Side-chain substitutions in a minibinder against an NAD(P)-binding protein

The target, a fungal NAD(P)-binding protein or possibly one domain of it: MSFADQPVIRRDFTEKTHFTSYPFISPLAQDFSGRHVLITGAAWEDGVGYATATAFARAGASAIAVLDLHGISDDLVTRLKAAAVEAGRPEPQVVSGRVDISRWESVAAFKETVSEAYGHRLDVLINNAAHQEPYSSILDADPDVYWKTWEVNVHGLFNMTRAFLPMLIDTRAKHDGLGIMINVASSGALSVRKGGASYRTSKLAVLRWTEALNLEHGDDGLLSFCVNPGAIKTHMTINEPAEVREMLPHKPEMAGDTIAWLAAERRVWMGGRYISCPWDMEELMDRKDEIVEGNKLRLSMNF

The starting minibinder, 67 residues long: GVNYAAMTESELMEALMDLKDDFMESRAELKKSSDGKKRAKLKRDMKSYQAQMKEVLALFDEIQANR

The two are predicted to dock like this:
Amino acid sequence: MSFADQPVIRRDFTEKTHFTSYPFISPLAQDFSGRHVLITGAAWEDGVGYATATAFARAGASAIAVLDLHGISDDLVTRLKAAAVEAGRPEPQVVSGRVDISRWESVAAFKETVSEAYGHRLDVLINNAAHQEPYSSILDADPDVYWKTWEVNVHGLFNMTRAFLPMLIDTRAKHDGLGIMINVASSGALSVRKGGASYRTSKLAVLRWTEALNLEHGDDGLLSFCVNPGAIKTHMTINEPAEVREMLPHKPEMAGDTIAWLAAERRVWMGGRYISCPWDMEELMDRKDEIVEGNKLRLSMNF
Amino acid sequence: GVNYAAMTESELMEALMDLKDDFMESRAELKKSSDGKKRAKLKRDMKSYQAQMKEVLALFDEIQANR
Repeated sequence: MSFADQPVIRRDFTEKTHFTSYPFISPLAQDFSGRHVLITGAAWEDGVGYATATAFARAGASAIAVLDLHGISDDLVTRLKAAAVEAGRPEPQVVSGRVDISRWESVAAFKETVSEAYGHRLDVLINNAAHQEPYSSILDADPDVYWKTWEVNVHGLFNMTRAFLPMLIDTRAKHDGLGIMINVASSGALSVRKGGASYRTSKLAVLRWTEALNLEHGDDGLLSFCVNPGAIKTHMTINEPAEVREMLPHKPEMAGDTIAWLAAERRVWMGGRYISCPWDMEELMDRKDEIVEGNKLRLSMNF
Repeated sequence: GVNYAAMTESELMEALMDLKDDFMESRAELKKSSDGKKRAKLKRDMKSYQAQMKEVLALFDEIQANR
């Protein structure tokens, strides 16, 4: 039995998990008035990024910036504003952009646009934009196809952080801002599979990088942690065979509402940790002392 | 066999994702294989993983209905 053939057993932390949104995490119970948020990877109506932006709109965020490599359609911007109004909230000021996060110049230009529109204020950054290569043996892998996943998931994460972290810190210090960065990882970060190494290793790097960033800038007011969004049928999975793609059970609204709920207040104890959106958030909160005292939900190696 | 009916909701979710991964691994191996016997086995395995995923999803439906 080779190391590659050994099963990696992952268990959900909470007893109950959720496929769809539920009252405890409802954006209608949150108050993001006066808050400025940015979500990456938001071009697709069925995606986690757009669902997250919608949750912030329904929670009353005053300013919502969205970006994607493909840009954001006028229809999606209109629907995002409508979601706020339909929820009884003021219409948010929406800034959108066509941004390649793997390219510094693209990110830097969008940062200037956001800074000008929002007066250099940002409370929450959701790093959701990602890329996943098709499954392939390393012996057959096209180097450019394989490496693109790292360029987006790791290099792009650095670019977004480098551009927007100053704004998060300044807002926290000068305007009692939230200072929250949530990096969308994957349960795939916690396992290995033949043919899936680029994506899985890139998401593991996101976990460790988020922990390191929280350590480095926690005293500057940053609170950063990772989420797993769940097994969701999105545009990123469009190239997977229909036989399995159609069996992905989690809804993007569950992930989006959970992310907005997690961003609603500074839970400092979550810094550097991994939270799965399908977990029951009420149970998770009830088990805070267990998590903190046991140093749980962080990367470690068993000895 | 695996007795999915004895599993908790979280164990079922792990099983679903493991079955999907097994399917994707077999599909990648199928794309590079030219051996007819190996190809036939991989196709049978993929059908089995899909059938087991359907069984797991049906159990999720039962759990949700009983809440």

The site is made mostly of target loops, with a few helical residues. It includes a basic patch (target R193, K194 and R200) beside target Y135, a largely hydrophobic stretch (target P241, V244, M247, L248 and P249), and an N-terminal loop carrying target T17 and F19. The binder's first helix makes most of the contacts, while its second helix lies against target M247 and reaches F19.

Every structure and outcome here is a computed prediction, with nothing measured at the bench. Each mutant is compared with the working design, the best sequence so far, which is initially the starting minibinder. Residues marked "target" belong to the target, and all others to the binder.

1. The predicted effect of D18R on binding is neutral. On the first helix, D18 forms a salt bridge with target R193, whereas the arginine rests against target V8. Reversing a charge beside a basic patch might seem costly, but D21, D22 and E25 also pair with target R193 and may make this one bridge dispensable. The working design keeps D18.

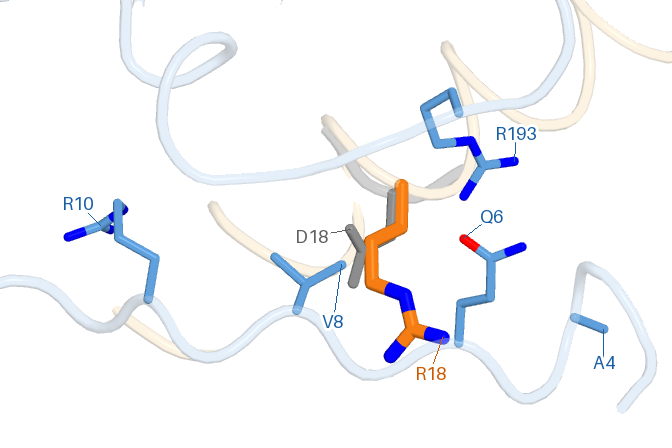
D18R with target V8, R10 and R193, showing the old side chain in gray, the new one in orange and target residues in blue. Dashes in these pictures mark polar contacts in a single prediction; some don't hold up in repeat predictions, and the text doesn't count them.

2. As for E11G/L57A, the binder is predicted to end up binding worse. E11 has no steady target contact, while L57, on the second helix, leans on target M247. The mutant cannot be placed reliably on the target. Alanine may give up hydrophobic contact and glycine may loosen the first helix, but the two effects cannot be separated. Neither substitution is kept.

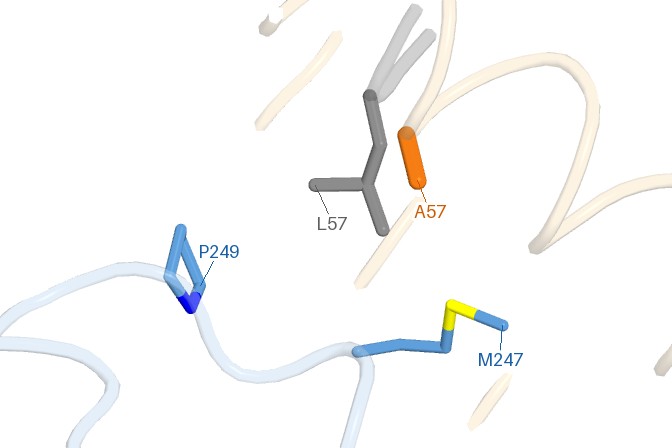
L57A with target M247 and P249.

3. For the E9T mutant, the predicted strength of binding shrinks. E9, near the start of the first helix, hydrogen-bonds to target T17, and with threonine no dependable binding arrangement emerges. Threonine can also form hydrogen bonds, but it is shorter and its branched side chain suits helices less well, so lost reach is one plausible cause. E9 stays.

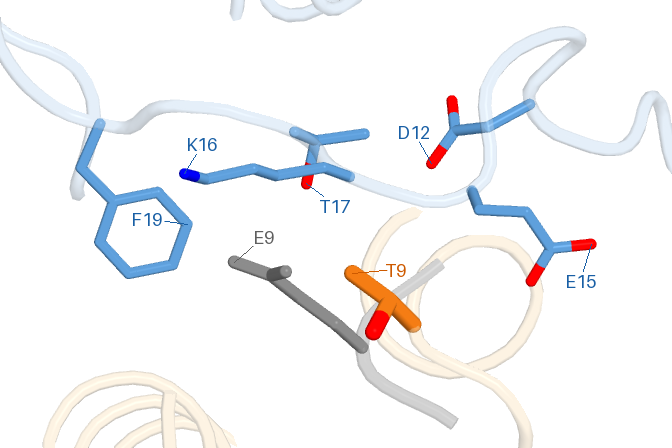
E9T with target E15, K16 and T17.

4. Introduced into this binder, E9A/Q50Y is a predicted setback for binding. Alanine cannot make the side-chain hydrogen bond to target T17, and tyrosine puts a bulky ring where Q50, on the second helix, meets target E243 and M247. The new contacts are uncertain. Given the previous mutant, losing E9 could be explanation enough, so little can be said about the tyrosine. Both are dropped.

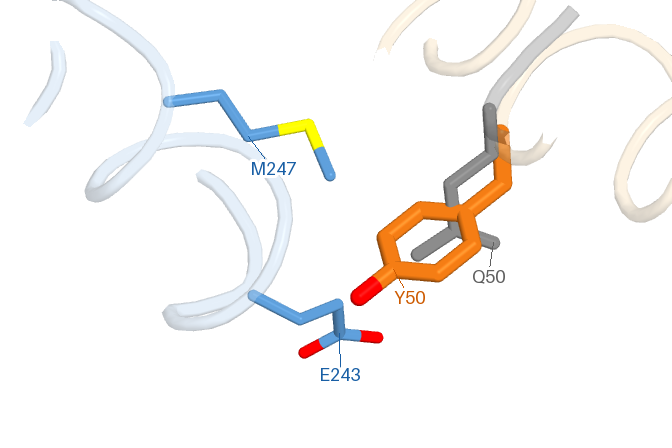
Q50Y with target E243 and M247.

5. If you make F23W in this binder, predicted binding to the target stays put. From the first helix, both rings lie against target P241, E243 and V244. This surface seems to have room for the larger aromatic, but the extra bulk finds no new partner. The working design retains F23.

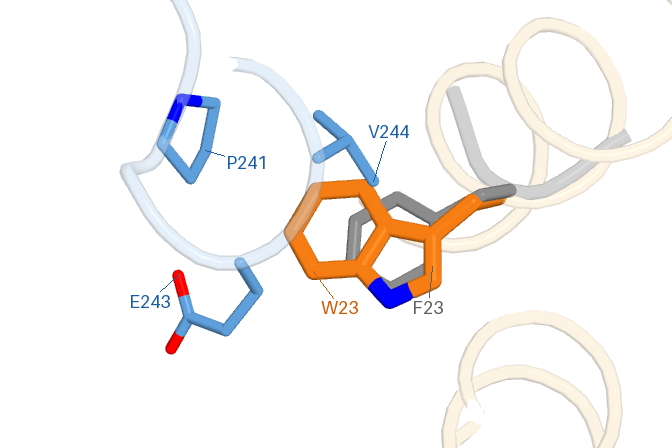
F23W with target P241, E243 and V244.

6. Swapping in D21N/D22L is expected to leave a far weaker binder. D21 forms salt bridges with target R193 and R200 and a hydrogen bond with target Y135, while D22 also pairs with target R193. The mutant has no well-defined position on the target. Asparagine keeps roughly the shape of aspartate without the charge, and leucine is nonpolar, so the pair probably leaves the target's arginines poorly compensated. Both aspartates stay, though their separate contributions are unknown.

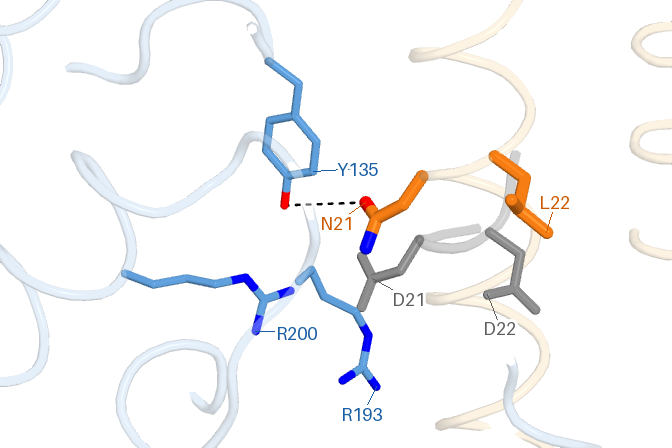
D21N/D22L with target Y135, R193 and R200.

7. The effect of K20V on modelled binding is neutral. In the middle of the first helix, K20 forms a salt bridge with target E240 and lies along target V244 and L248. Valine touches only target V244, which also gains contact with M24 and loses it with M53. The bridge may be worth little overall, as is common for charge pairs exposed to water. K20 remains.

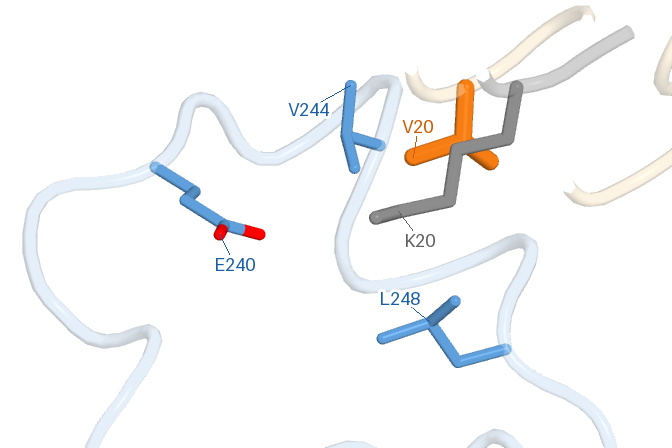
K20V with target E240, V244 and L248.

8. With S10K/E25Q, the binder ends up binding worse in the prediction. S10 sits against target D12, and E25, farther along the first helix, pairs with target R193 and hydrogen-bonds to the backbone of target K194. The mutant's placement is too uncertain to read. Lysine might be crowded or repelled near target R10 and R11, and glutamine gives up a salt bridge, so either could be responsible. Neither is carried forward.

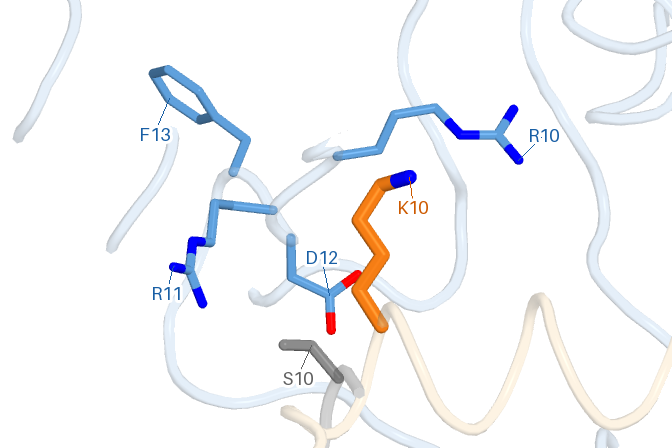
S10K with target R10, R11 and D12.

9. For the L57R mutant, the computed strength of binding grows. Leucine touches only target M247. Arginine preserves that contact, extends to target P249 and hydrogen-bonds to the backbone of target E246 and M247. Its long stem probably stands in for leucine while its tip satisfies carbonyl oxygens at the end of a target helix. Elsewhere, E14 gains a salt bridge with target R11, and L16 meets target M247. L57R enters the working design.

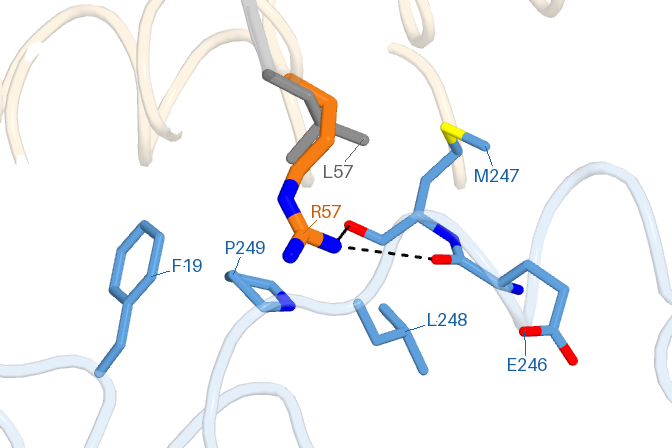
L57R with target E246, M247 and P249.

10. Introduced into the working design, E25R/F60D is a large setback for predicted binding. E25 pairs with target R193, and F60, on the second helix, rests on target F19. No trustworthy complex is obtained for the mutant. Both changes look chemically unfavorable, since one brings positive charge to a basic patch and the other offers a carboxylate to an aromatic ring. Both are discarded.

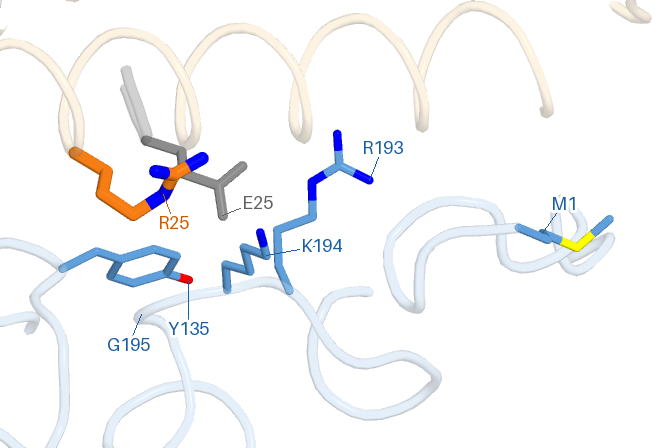
E25R with target Y135, R193, K194 and G195.

11. If you make E9L/R57F, predicted binding goes down sharply. Neither new side chain can form hydrogen bonds, so the links from E9 to target T17 and from R57 to the backbone of target E246 and M247 cannot be reproduced. Where the mutant would sit is unclear, but losing polar anchors on both helices could explain the size of the drop. E9 and R57 stay.

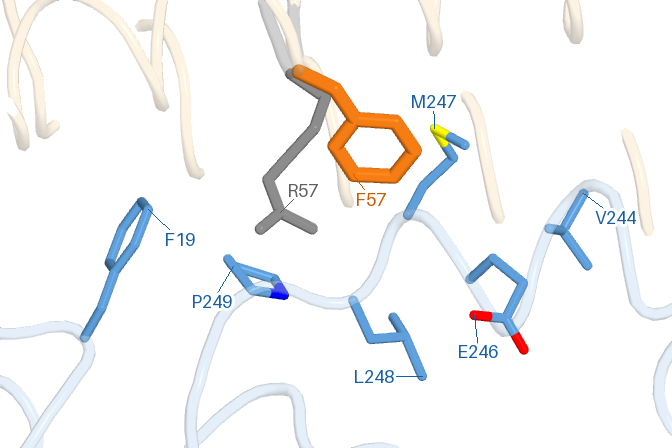
R57F, laid onto the earlier design's pose, with target E246, M247 and P249.

12. Swapping in E25Y/R57I is predicted to leave an about equally good binder. Tyrosine trades the salt bridge with target R193 for contact with target S136, S137, K194 and G195. Isoleucine touches target M247 but loses arginine's backbone hydrogen bonds and its reach to target P249. Among other shifts, E11 pairs with target R10. A gain at position 25 may be offsetting a loss at 57, although this pair alone cannot show that. The working design is unchanged.

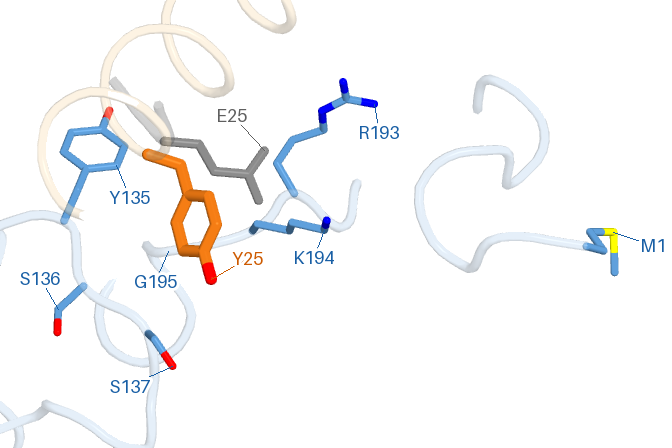
E25Y with target S136, S137, R193, K194 and G195.

13. The computed effect of E9Y/F60Y on binding is strongly detrimental. One tyrosine replaces the glutamate that bonds to target T17, and the other adds a hydroxyl to the ring lying on target F19. The mutant finds no convincing fit. The result agrees with the other replacements of E9, though a polar group at position 60 may add its own cost. Neither substitution is kept.

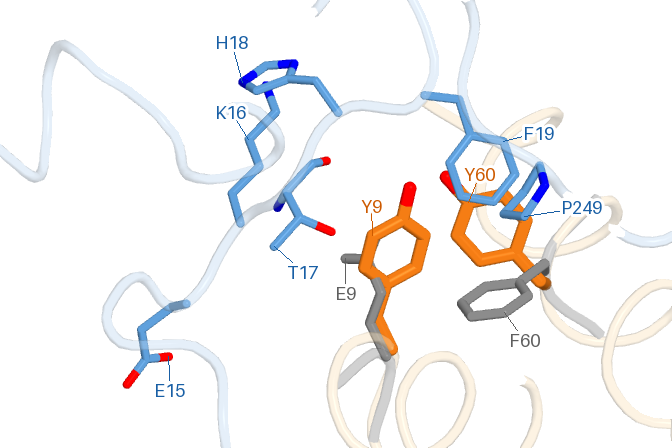
E9Y/F60Y, laid onto the earlier design's pose, with target T17 and F19.

14. As for E25W, the binder is predicted to end up binding far better. Tryptophan gives up the salt bridge with target R193 and spreads over target S137, K194 and G195, much as tyrosine does. Covering these loops with a broad side chain appears to be worth more than the charge pair. D18 also gains a backbone hydrogen bond with target R193, although E29 comes close to the like-charged target D140. E25W joins L57R in the working design.

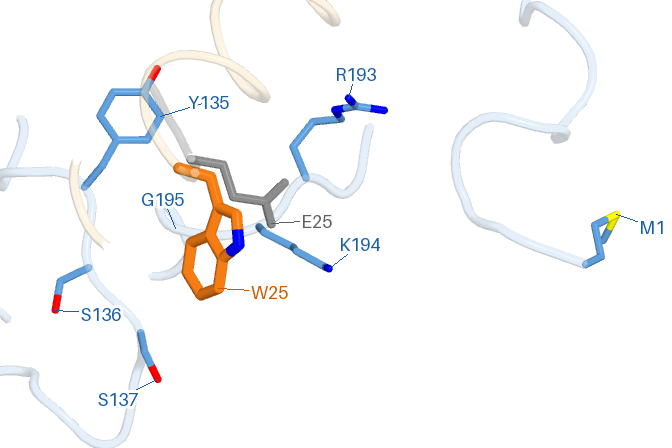
E25W with target S137, R193, K194 and G195.

15. For the F60R mutant, the expected strength of binding shrinks greatly. Arginine still touches target F19 and also reaches target P249. Elsewhere, the hydrogen bond from E14 to the backbone of target I9 disappears, as do the backbone hydrogen bond between D18 and target R193 and the contact of M53 with target V244. The local contacts do not explain so large a drop, but partly burying a charge among nonpolar residues might. The substitution is rejected.

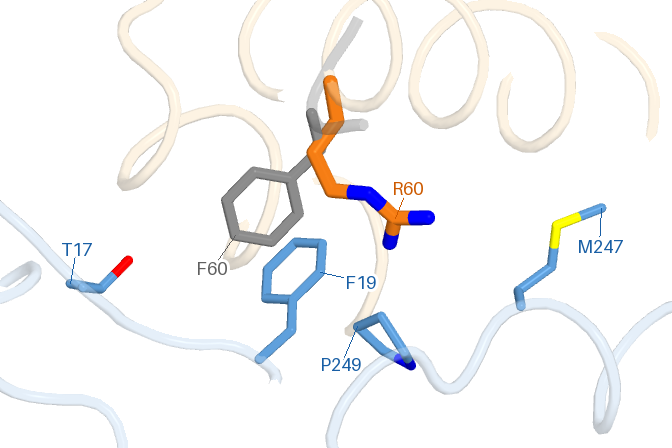
F60R with target F19 and P249.

16. Introduced into this binder, Q50L/F60L is a predicted improvement for binding. Each leucine keeps its predecessor's partner, target E243 for position 50 and target F19 for position 60. D21 regains a salt bridge with target R193, and L16 and K20 meet target M247 and V244 respectively, while a few contacts lapse, including that of F23 with target E243. Leucine favors helices and may help the second helix settle, but neither substitution can be credited alone. Both are carried forward.

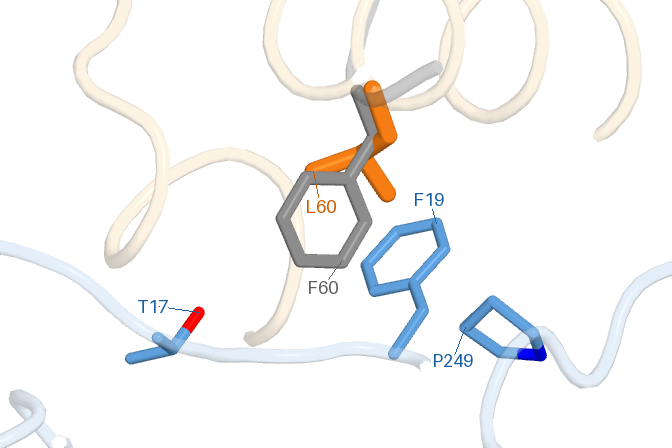
F60L with target T17, F19 and P249.

17. If you make W25M, modelled binding stays about where it is. Methionine still covers target K194 and G195, and touches target S136 in place of S137. This suggests that the position needs a sizeable, mostly nonpolar side chain, with an aromatic ring being optional. The working design keeps W25.

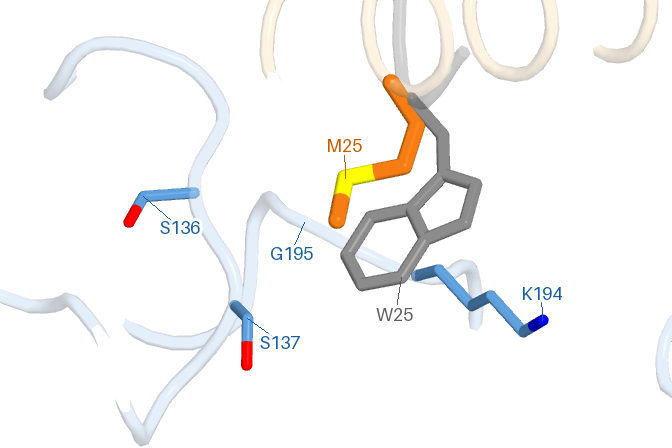
W25M with target S136, S137, K194 and G195.

The best design overall carries E25W/Q50L/L57R/F60L and is predicted to bind far better than the start, with a confidently modelled interface.

Its sequence: GVNYAAMTESELMEALMDLKDDFMWSRAELKKSSDGKKRAKLKRDMKSYLAQMKEVRALLDEIQANR

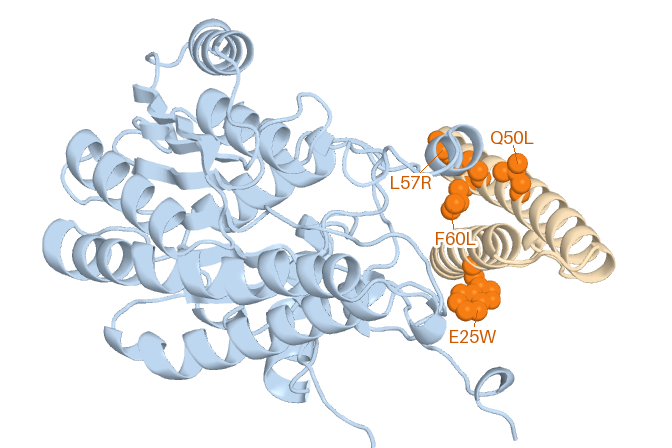
The final complex, with the target in pale blue, the binder in pale orange and the side chains that differ from the start as orange spheres.

Against this target, the predictions favor a first helix that offers acidic side chains to target R193 and R200, especially the D21 and D22 pair, followed by tryptophan or methionine at position 25 to cover the loop around target K194 and G195. They also favor glutamate at position 9, within reach of target T17. Positions 18, 20 and 23 each tolerate the one alternative tried. M13, L16, M17 and M24 supply nonpolar contact in the modelled complex, though no mutant tests them.

On the second helix, the predictions favor arginine at position 57, where it can both lie on target M247 and bond to the nearby backbone, and a nonpolar residue at position 60 against target F19, with leucines at 50 and 60 doing best as a pair. They argue against replacing E9, removing the charges of D21 and D22 together, or placing a charged side chain at position 60.